The surface covered by this binder lay on the archaeal large ribosomal subunit protein eL18. It consisted mostly of loops, with the end of a helix at one side, and it offered charged side chains of both signs alongside exposed backbone. The binder was a nanobody of 118 residues.

Target sequence: MGVNEKDKREKLALEMKKAAVENDSRFWGDIAKRIRKSKDNLAEVNIGKISRFAATDDTVVVPGVVLGSGRIEEPVKVAALYFSKSARSKIEEAGGKAMTLEELMKENSKGTKVKIIG

Starting nanobody: QVQLVESGGGLVQPGGSLRLSCVASGFTGDVKTTNWFRQAPGKEREFVAGVRYDTDKTYYADSVKGRFTVSRDDAKNTVYLQMNSLKPEDTGVYYCKRREIGGEDALWGQGTQVTVSS

All structures and binding effects described here came from calculation, and none from experiment. Residues are numbered sequentially along each chain, without an antibody numbering scheme.

The site took in the target's helical Ser51 to Phe53, the adjoining loop from Ala54 to Asp58, a second loop stretch containing Arg71, Glu73, Glu74 and Pro75, and Lys115. The nanobody met it with its three binding loops, CDR1, CDR2 and CDR3, and with part of its framework. Each mutant was made from the best design so far and compared with it.

## Mutant 1: lysine 32 to tyrosine

In CDR1, the binder's Lys32 rested against the target's Ala55 and formed a salt bridge with Asp58, while lying near the positive Lys115. Carrying lysine 32 to tyrosine, the binder was predicted to bind better than the starting design.

The tyrosine packed against both Ala55 and Asp58 and hydrogen-bonded to the aspartate, and the binder's Arg52 gained contact with the target's Asp57. The ring probably helped by keeping a polar link to Asp58 without bringing a positive charge close to Lys115. Tyr32 was carried forward.

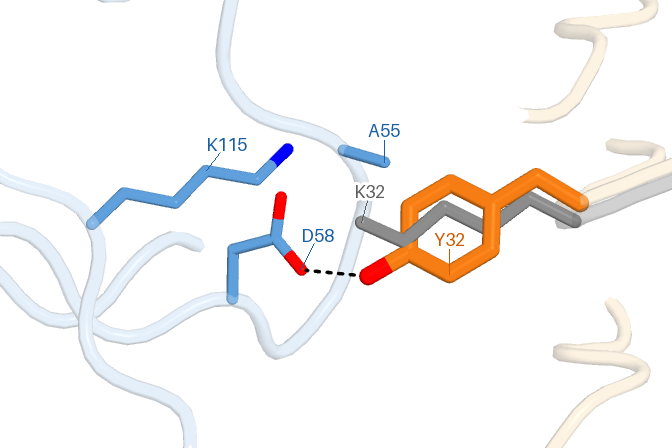
Lysine 32 to tyrosine, with the old side chain in gray, the new one in orange, and the target's Ala55, Asp58 and Lys115 in blue. Dashes in these pictures mark polar contacts in a single prediction; the text follows the consensus of the predictions, so the two can differ.

## Mutant 2: arginine 52 to glycine, arginine 99 to lysine

The binder's Arg52, in CDR2, hydrogen-bonded to the backbone of the target's Thr56, lay against Asp57 and paired with Asp58. Its Arg99, in CDR3, bonded to the backbone of the target's Ser51, Arg52 and Ala54, touched Ala55 and paired with Glu74. The predicted verdict on changing them to glycine and lysine was that binding worsened greatly.

No reliable bound arrangement emerged. Glycine has no side chain, and lysine has fewer hydrogen-bond donors than arginine, so either mutation could have been responsible. Both were dropped.

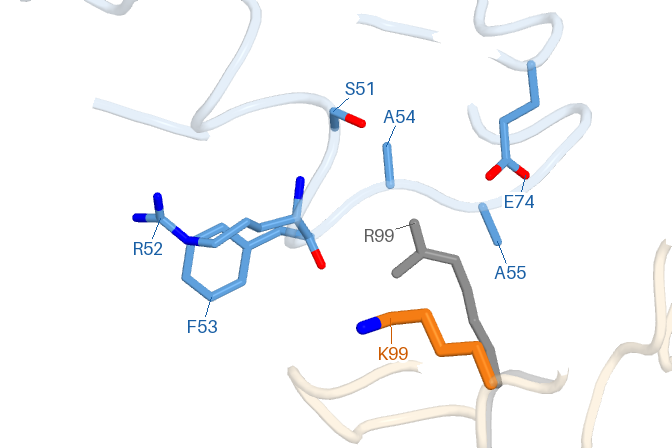
Arginine 99 to lysine, overlaid on the earlier design's pose, with the target's Ser51 to Ala55 and Glu74.

## Mutant 3: tyrosine 59 to histidine

Tyr59 of CDR2 lay across the target's Thr56 and Asp57 and hydrogen-bonded to the latter. With tyrosine 59 to histidine, the modelled affinity fell.

Histidine touched the same residues but lacked the hydrogen bond. Its smaller, more polar ring may have packed less favorably, leaving nothing to offset that loss. Tyrosine stayed.

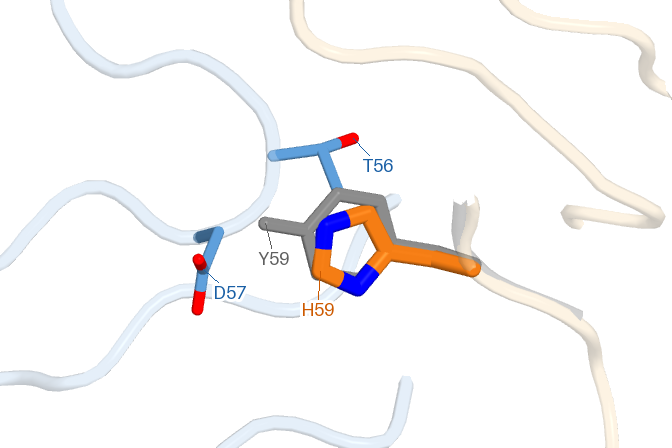
Tyrosine 59 to histidine, beside the target's Thr56 and Asp57.

## Mutant 4: glutamate 104 to tyrosine

In CDR3, Glu104 leaned on the target's Phe53. The computed affinity of the glutamate 104 to tyrosine variant, set against the best design so far, came out about even.

Tyrosine leaned on Phe53 too. Pairing aromatic rings might seem attractive, but this contact appeared to depend little on whether the side chain was acidic or aromatic. The mutation was not kept.

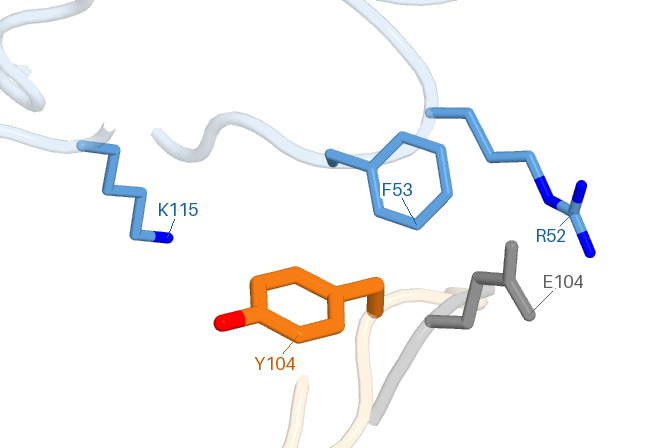
Glutamate 104 to tyrosine, with the target's Arg52, Phe53 and Lys115.

## Mutant 5: arginine 52 to isoleucine

The binder's Arg52 reached along the target's loop, engaging the Thr56 backbone, Asp57 and the charge of Asp58. With isoleucine in its place, the binder was predicted to bind far worse than the best design so far.

The complex could not be modelled with confidence. A short, branched hydrocarbon can neither donate a hydrogen bond nor balance an aspartate, which probably explains the loss. This single mutation showed that replacing Arg52 could be enough to unsettle the predicted interface, and the arginine remained.

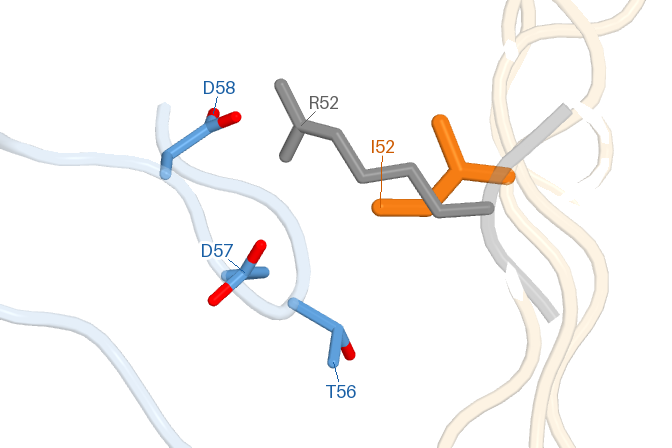
Arginine 52 to isoleucine, facing the target's Thr56, Asp57 and Asp58.

## Mutant 6: aspartate 56 to glycine

The binder's Asp56 sat in CDR2 and made no lasting contact with the target. For aspartate 56 to glycine, the computed verdict was that binding held roughly steady.

Glycine made no lasting contact either. Removing the charge and loosening the backbone here apparently mattered little, and the aspartate was retained.

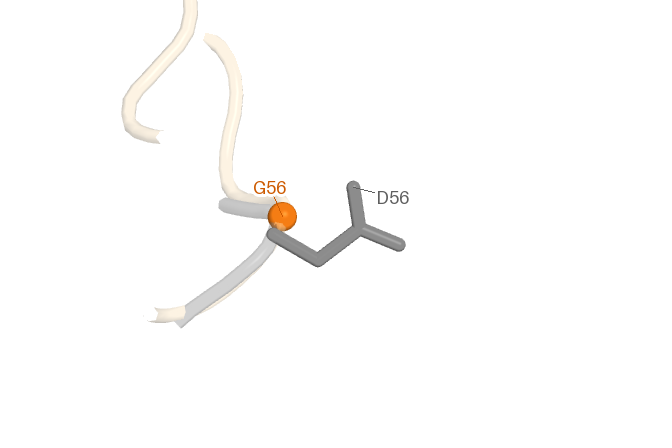
Aspartate 56 to glycine in the binder, with no target residue near enough to be drawn.

## Mutant 7: alanine 106 to glycine

Ala106, in CDR3, had no persistent partner on the target. With alanine 106 to glycine, the predicted affinity rose.

The glycine also stayed clear of the target, but its neighbor Asp105 gained a backbone-to-backbone hydrogen bond with the target's Arg52. Glycine permits backbone angles that alanine disfavors, so it may have let CDR3 settle against the helix. A residue can thus matter without touching the target. Gly106 joined Tyr32 in the best design so far.

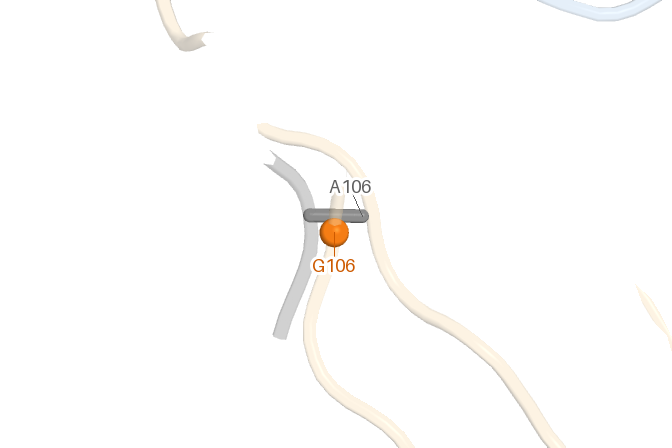
Alanine 106 to glycine in the binder, with no target residue within drawing range.

## Mutant 8: arginine 99 to asparagine, aspartate 105 to glutamate

The binder's Arg99 linked the target's backbone around the helix end to Glu74, while its Asp105 made the backbone bond to the target's Arg52. The expected affinity of the variant with asparagine at 99 and glutamate at 105 came out far behind.

Asn99 only grazed Ala55 and Glu74. Glu105 touched the target's Arg52 without the backbone bond, and the binder's Glu104 lost a contact with that same arginine. The short, neutral asparagine seems a likely cause, although the two mutations were not tested apart. Neither was kept.

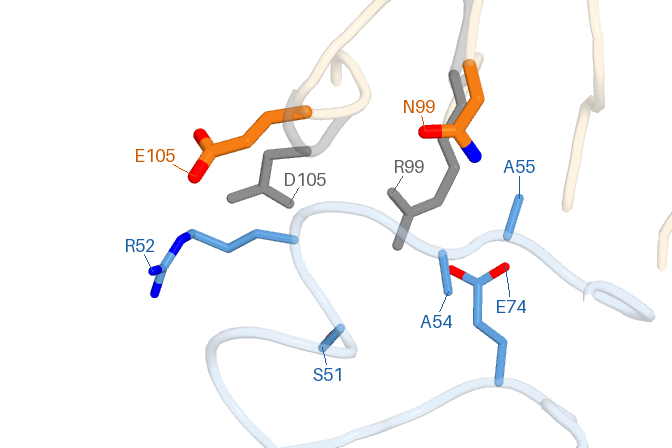
Arginine 99 to asparagine and aspartate 105 to glutamate, with the target's Ser51, Arg52, Ala54, Ala55 and Glu74.

## Mutant 9: tyrosine 32 to phenylalanine

The binder's Tyr32 packed against the target's Ala55 and Asp58 and hydrogen-bonded to Asp58. Carrying tyrosine 32 to phenylalanine, which removed only the hydroxyl, the binder was modelled as binding much more weakly.

The ring now lay against Phe53, Ala54 and Ala55, and the interface shifted. The binder's Asn35 lost its bond to Thr56, and its Arg52 lost hold of Asp57 and came near the like-charged Lys115. A new salt bridge from the binder's Lys97 to Glu73 did not compensate. Since both lysine and tyrosine had engaged Asp58, a polar link to that residue probably helped keep the binder in register. Tyr32 stayed.

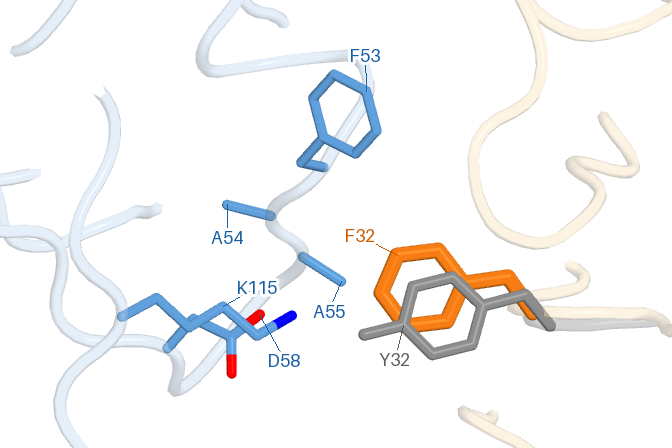
Tyrosine 32 to phenylalanine, with the old binder overlaid on the new pose and the target's Phe53, Ala54, Ala55, Asp58 and Lys115 drawn.

## Mutant 10: lysine 97 to aspartate

Lys97 of CDR3 formed a salt bridge with the target's Glu74. The predicted verdict on lysine 97 to aspartate was that binding worsened sharply.

No dependable pose was found. Reversing the charge presumably replaced attraction with repulsion near Glu74, and the lysine was retained.

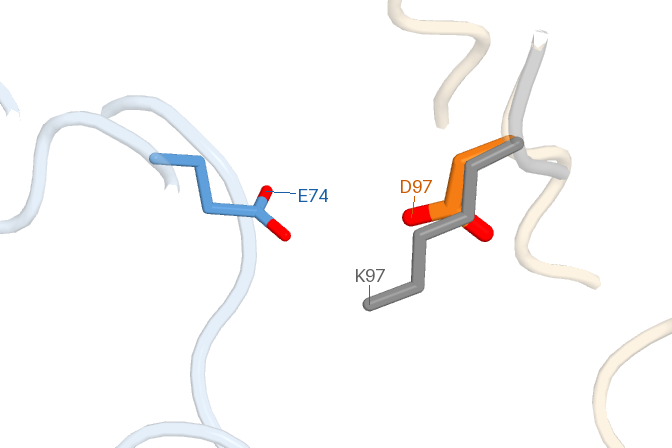
Lysine 97 to aspartate, overlaid on the earlier design's pose, near the target's Glu74.

## Mutant 11: arginine 52 to lysine

By now the binder's Arg52 bonded to the backbone of the target's Thr56 and Asp57, packed against Asp57 and paired with Asp58. With arginine 52 to lysine, the computed affinity fell.

Lysine preserved the backbone bonds and the salt bridge but lost the packing. The decline was milder than with isoleucine, suggesting that a long, positive donor did much of the job and that arginine's flat guanidinium group added a closer fit. Arginine stayed.

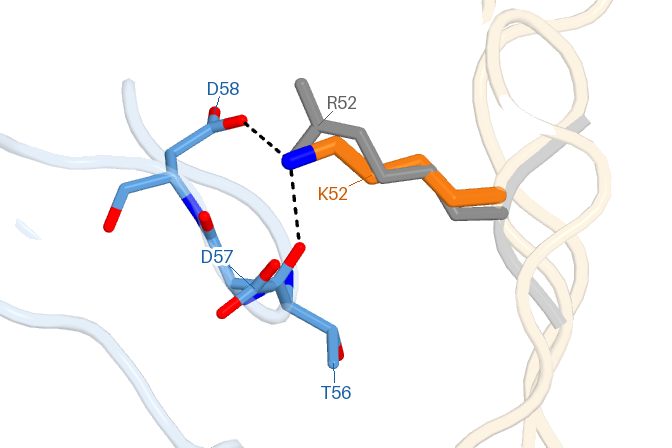
Arginine 52 to lysine, alongside the target's Thr56, Asp57 and Asp58.

## Mutant 12: asparagine 35 to leucine, arginine 99 to serine

Asn35 of CDR1 hydrogen-bonded to the target's Thr56 and Glu74, bridging the two loops. The binder's Arg99 also held Glu74, together with the backbone at the helix end. The variant with leucine at 35 and serine at 99 came out far behind in predicted affinity.

Its placement on the target was uncertain. Leucine's side chain cannot hydrogen-bond and serine is probably too short to stand in for arginine, so Glu74 may have lost both partners. The blame could not be divided, and both mutations were discarded.

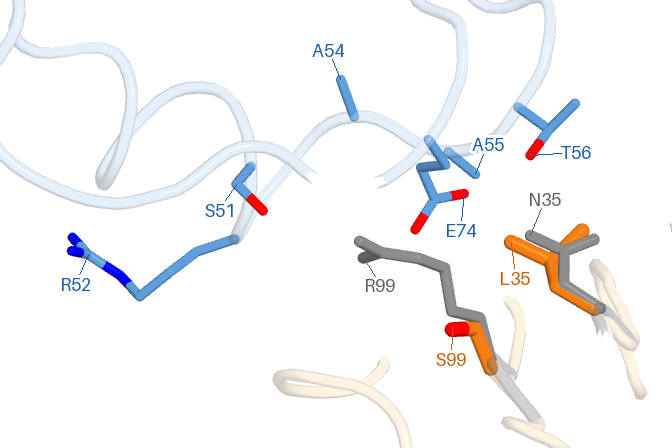
Arginine 99 to serine and asparagine 35 to leucine, overlaid on the earlier design's pose, with the target's Ser51, Arg52, Ala54, Ala55, Thr56 and Glu74.

## Mutant 13: asparagine 35 to histidine

Here the binder's Asn35, with its bonds to the target's Thr56 and Glu74, was changed alone. Carrying histidine there, the binder was expected to bind far worse than the best design so far.

The modelling again settled on no convincing complex. Histidine can form hydrogen bonds, so polarity alone seemed insufficient, and the small size and geometry of the amide probably mattered. Asn35 remained.

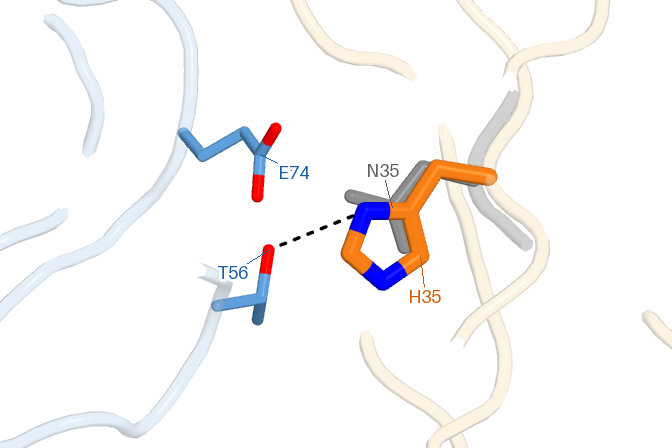
Asparagine 35 to histidine, with the target's Thr56 and Glu74.

## Mutant 14: arginine 99 to glutamate

The binder's Arg99 donated hydrogen bonds to the backbone of the target's Ser51, Arg52 and Ala54, and balanced the charge of Glu74. For arginine 99 to glutamate, the modelled verdict was a large loss of binding.

No trustworthy pose resulted. Backbone carbonyls at the end of a helix favor donors and positive charge, so a carboxylate was probably unwelcome both there and beside Glu74. The arginine was kept.

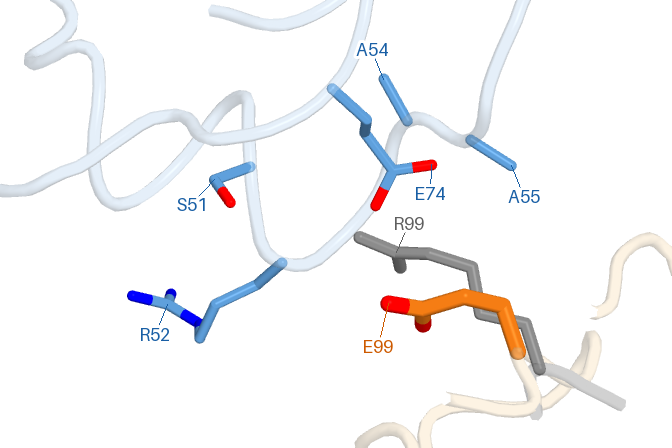
Arginine 99 to glutamate, overlaid on the earlier design's pose, among the target's Ser51, Arg52, Ala54, Ala55 and Glu74.

## Mutant 15: threonine 33 to valine, tyrosine 59 to isoleucine

Thr33 of CDR1 only brushed the target's Ala55, while Tyr59 of CDR2 covered Thr56 and Asp57 and hydrogen-bonded to Asp57. With valine at 33 and isoleucine at 59, the predicted affinity rose.

Val33 packed against Ala55, and Ile59 kept the packing on Thr56 and Asp57 without the hydrogen bond. The binder's Lys57 now touched the target's Asp57 and formed a salt bridge with it, and the framework's Phe47 reached Thr56. Better nonpolar packing and a new partner for Asp57 may explain the contrast with histidine at 59, though neither mutation could be credited alone. Both were carried forward.

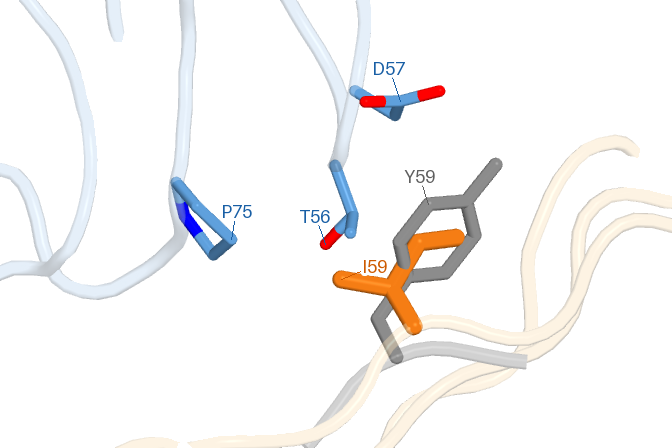
Tyrosine 59 to isoleucine, with the target's Thr56, Asp57 and Pro75.

## Mutant 16: arginine 99 to histidine

The binder's Arg99 still joined the target's helix-end backbone to Glu74 and rested on Ala55. The computed affinity of the arginine 99 to histidine variant came out behind the best design so far.

Histidine packed against Ala55 and Glu74 and hydrogen-bonded to Glu74, but the backbone bonds and salt bridge were gone. Its remaining link to Glu74 may explain why it cost less than glutamate had, while it seemingly lacked arginine's reach and charge. Arg99 stayed.

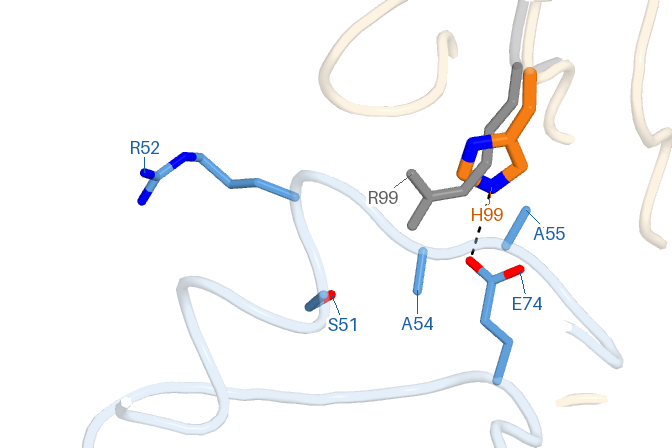
Arginine 99 to histidine, with the target's Ser51, Arg52, Ala54, Ala55 and Glu74.

## The design and its target

The best design overall was mutant 15, which differed from the start by Tyr32, Val33, Ile59 and Gly106. It was predicted to bind far better than the starting nanobody, with a confidently modelled interface.

Final nanobody: QVQLVESGGGLVQPGGSLRLSCVASGFTGDVYVTNWFRQAPGKEREFVAGVRYDTDKTIYADSVKGRFTVSRDDAKNTVYLQMNSLKPEDTGVYYCKRREIGGEDGLWGQGTQVTVSS

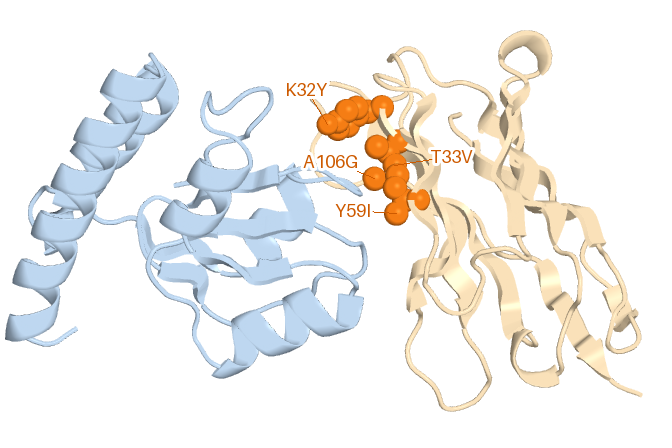
The whole final complex, with the target in pale blue, the binder in pale orange and the side chains that differ from the start as orange spheres.

The predictions favored a binder that supplied positive charge and hydrogen-bond donors to the target's acidic loops and exposed backbone. The binder's Arg52 served the stretch from Thr56 to Asp58, and its Arg99 tied the helix end to Glu74. Lys97 and the compact Asn35 also held Glu74, while tyrosine at 32 combined packing with a polar link to Asp58.

Around these, the predictions favored valine at 33 and isoleucine at 59 as a pair, and glycine at 106, probably for its flexibility. Binder positions 56 and 104 tolerated the one mutation each received. The framework's Phe37, Arg45 and Phe47 met the target's second loop but were never varied. The changes to avoid, by these predictions, were replacing either Arg52 or Arg99, putting an acid at 97 or 99, introducing histidine at 35 or 59, and stripping the hydroxyl from Tyr32.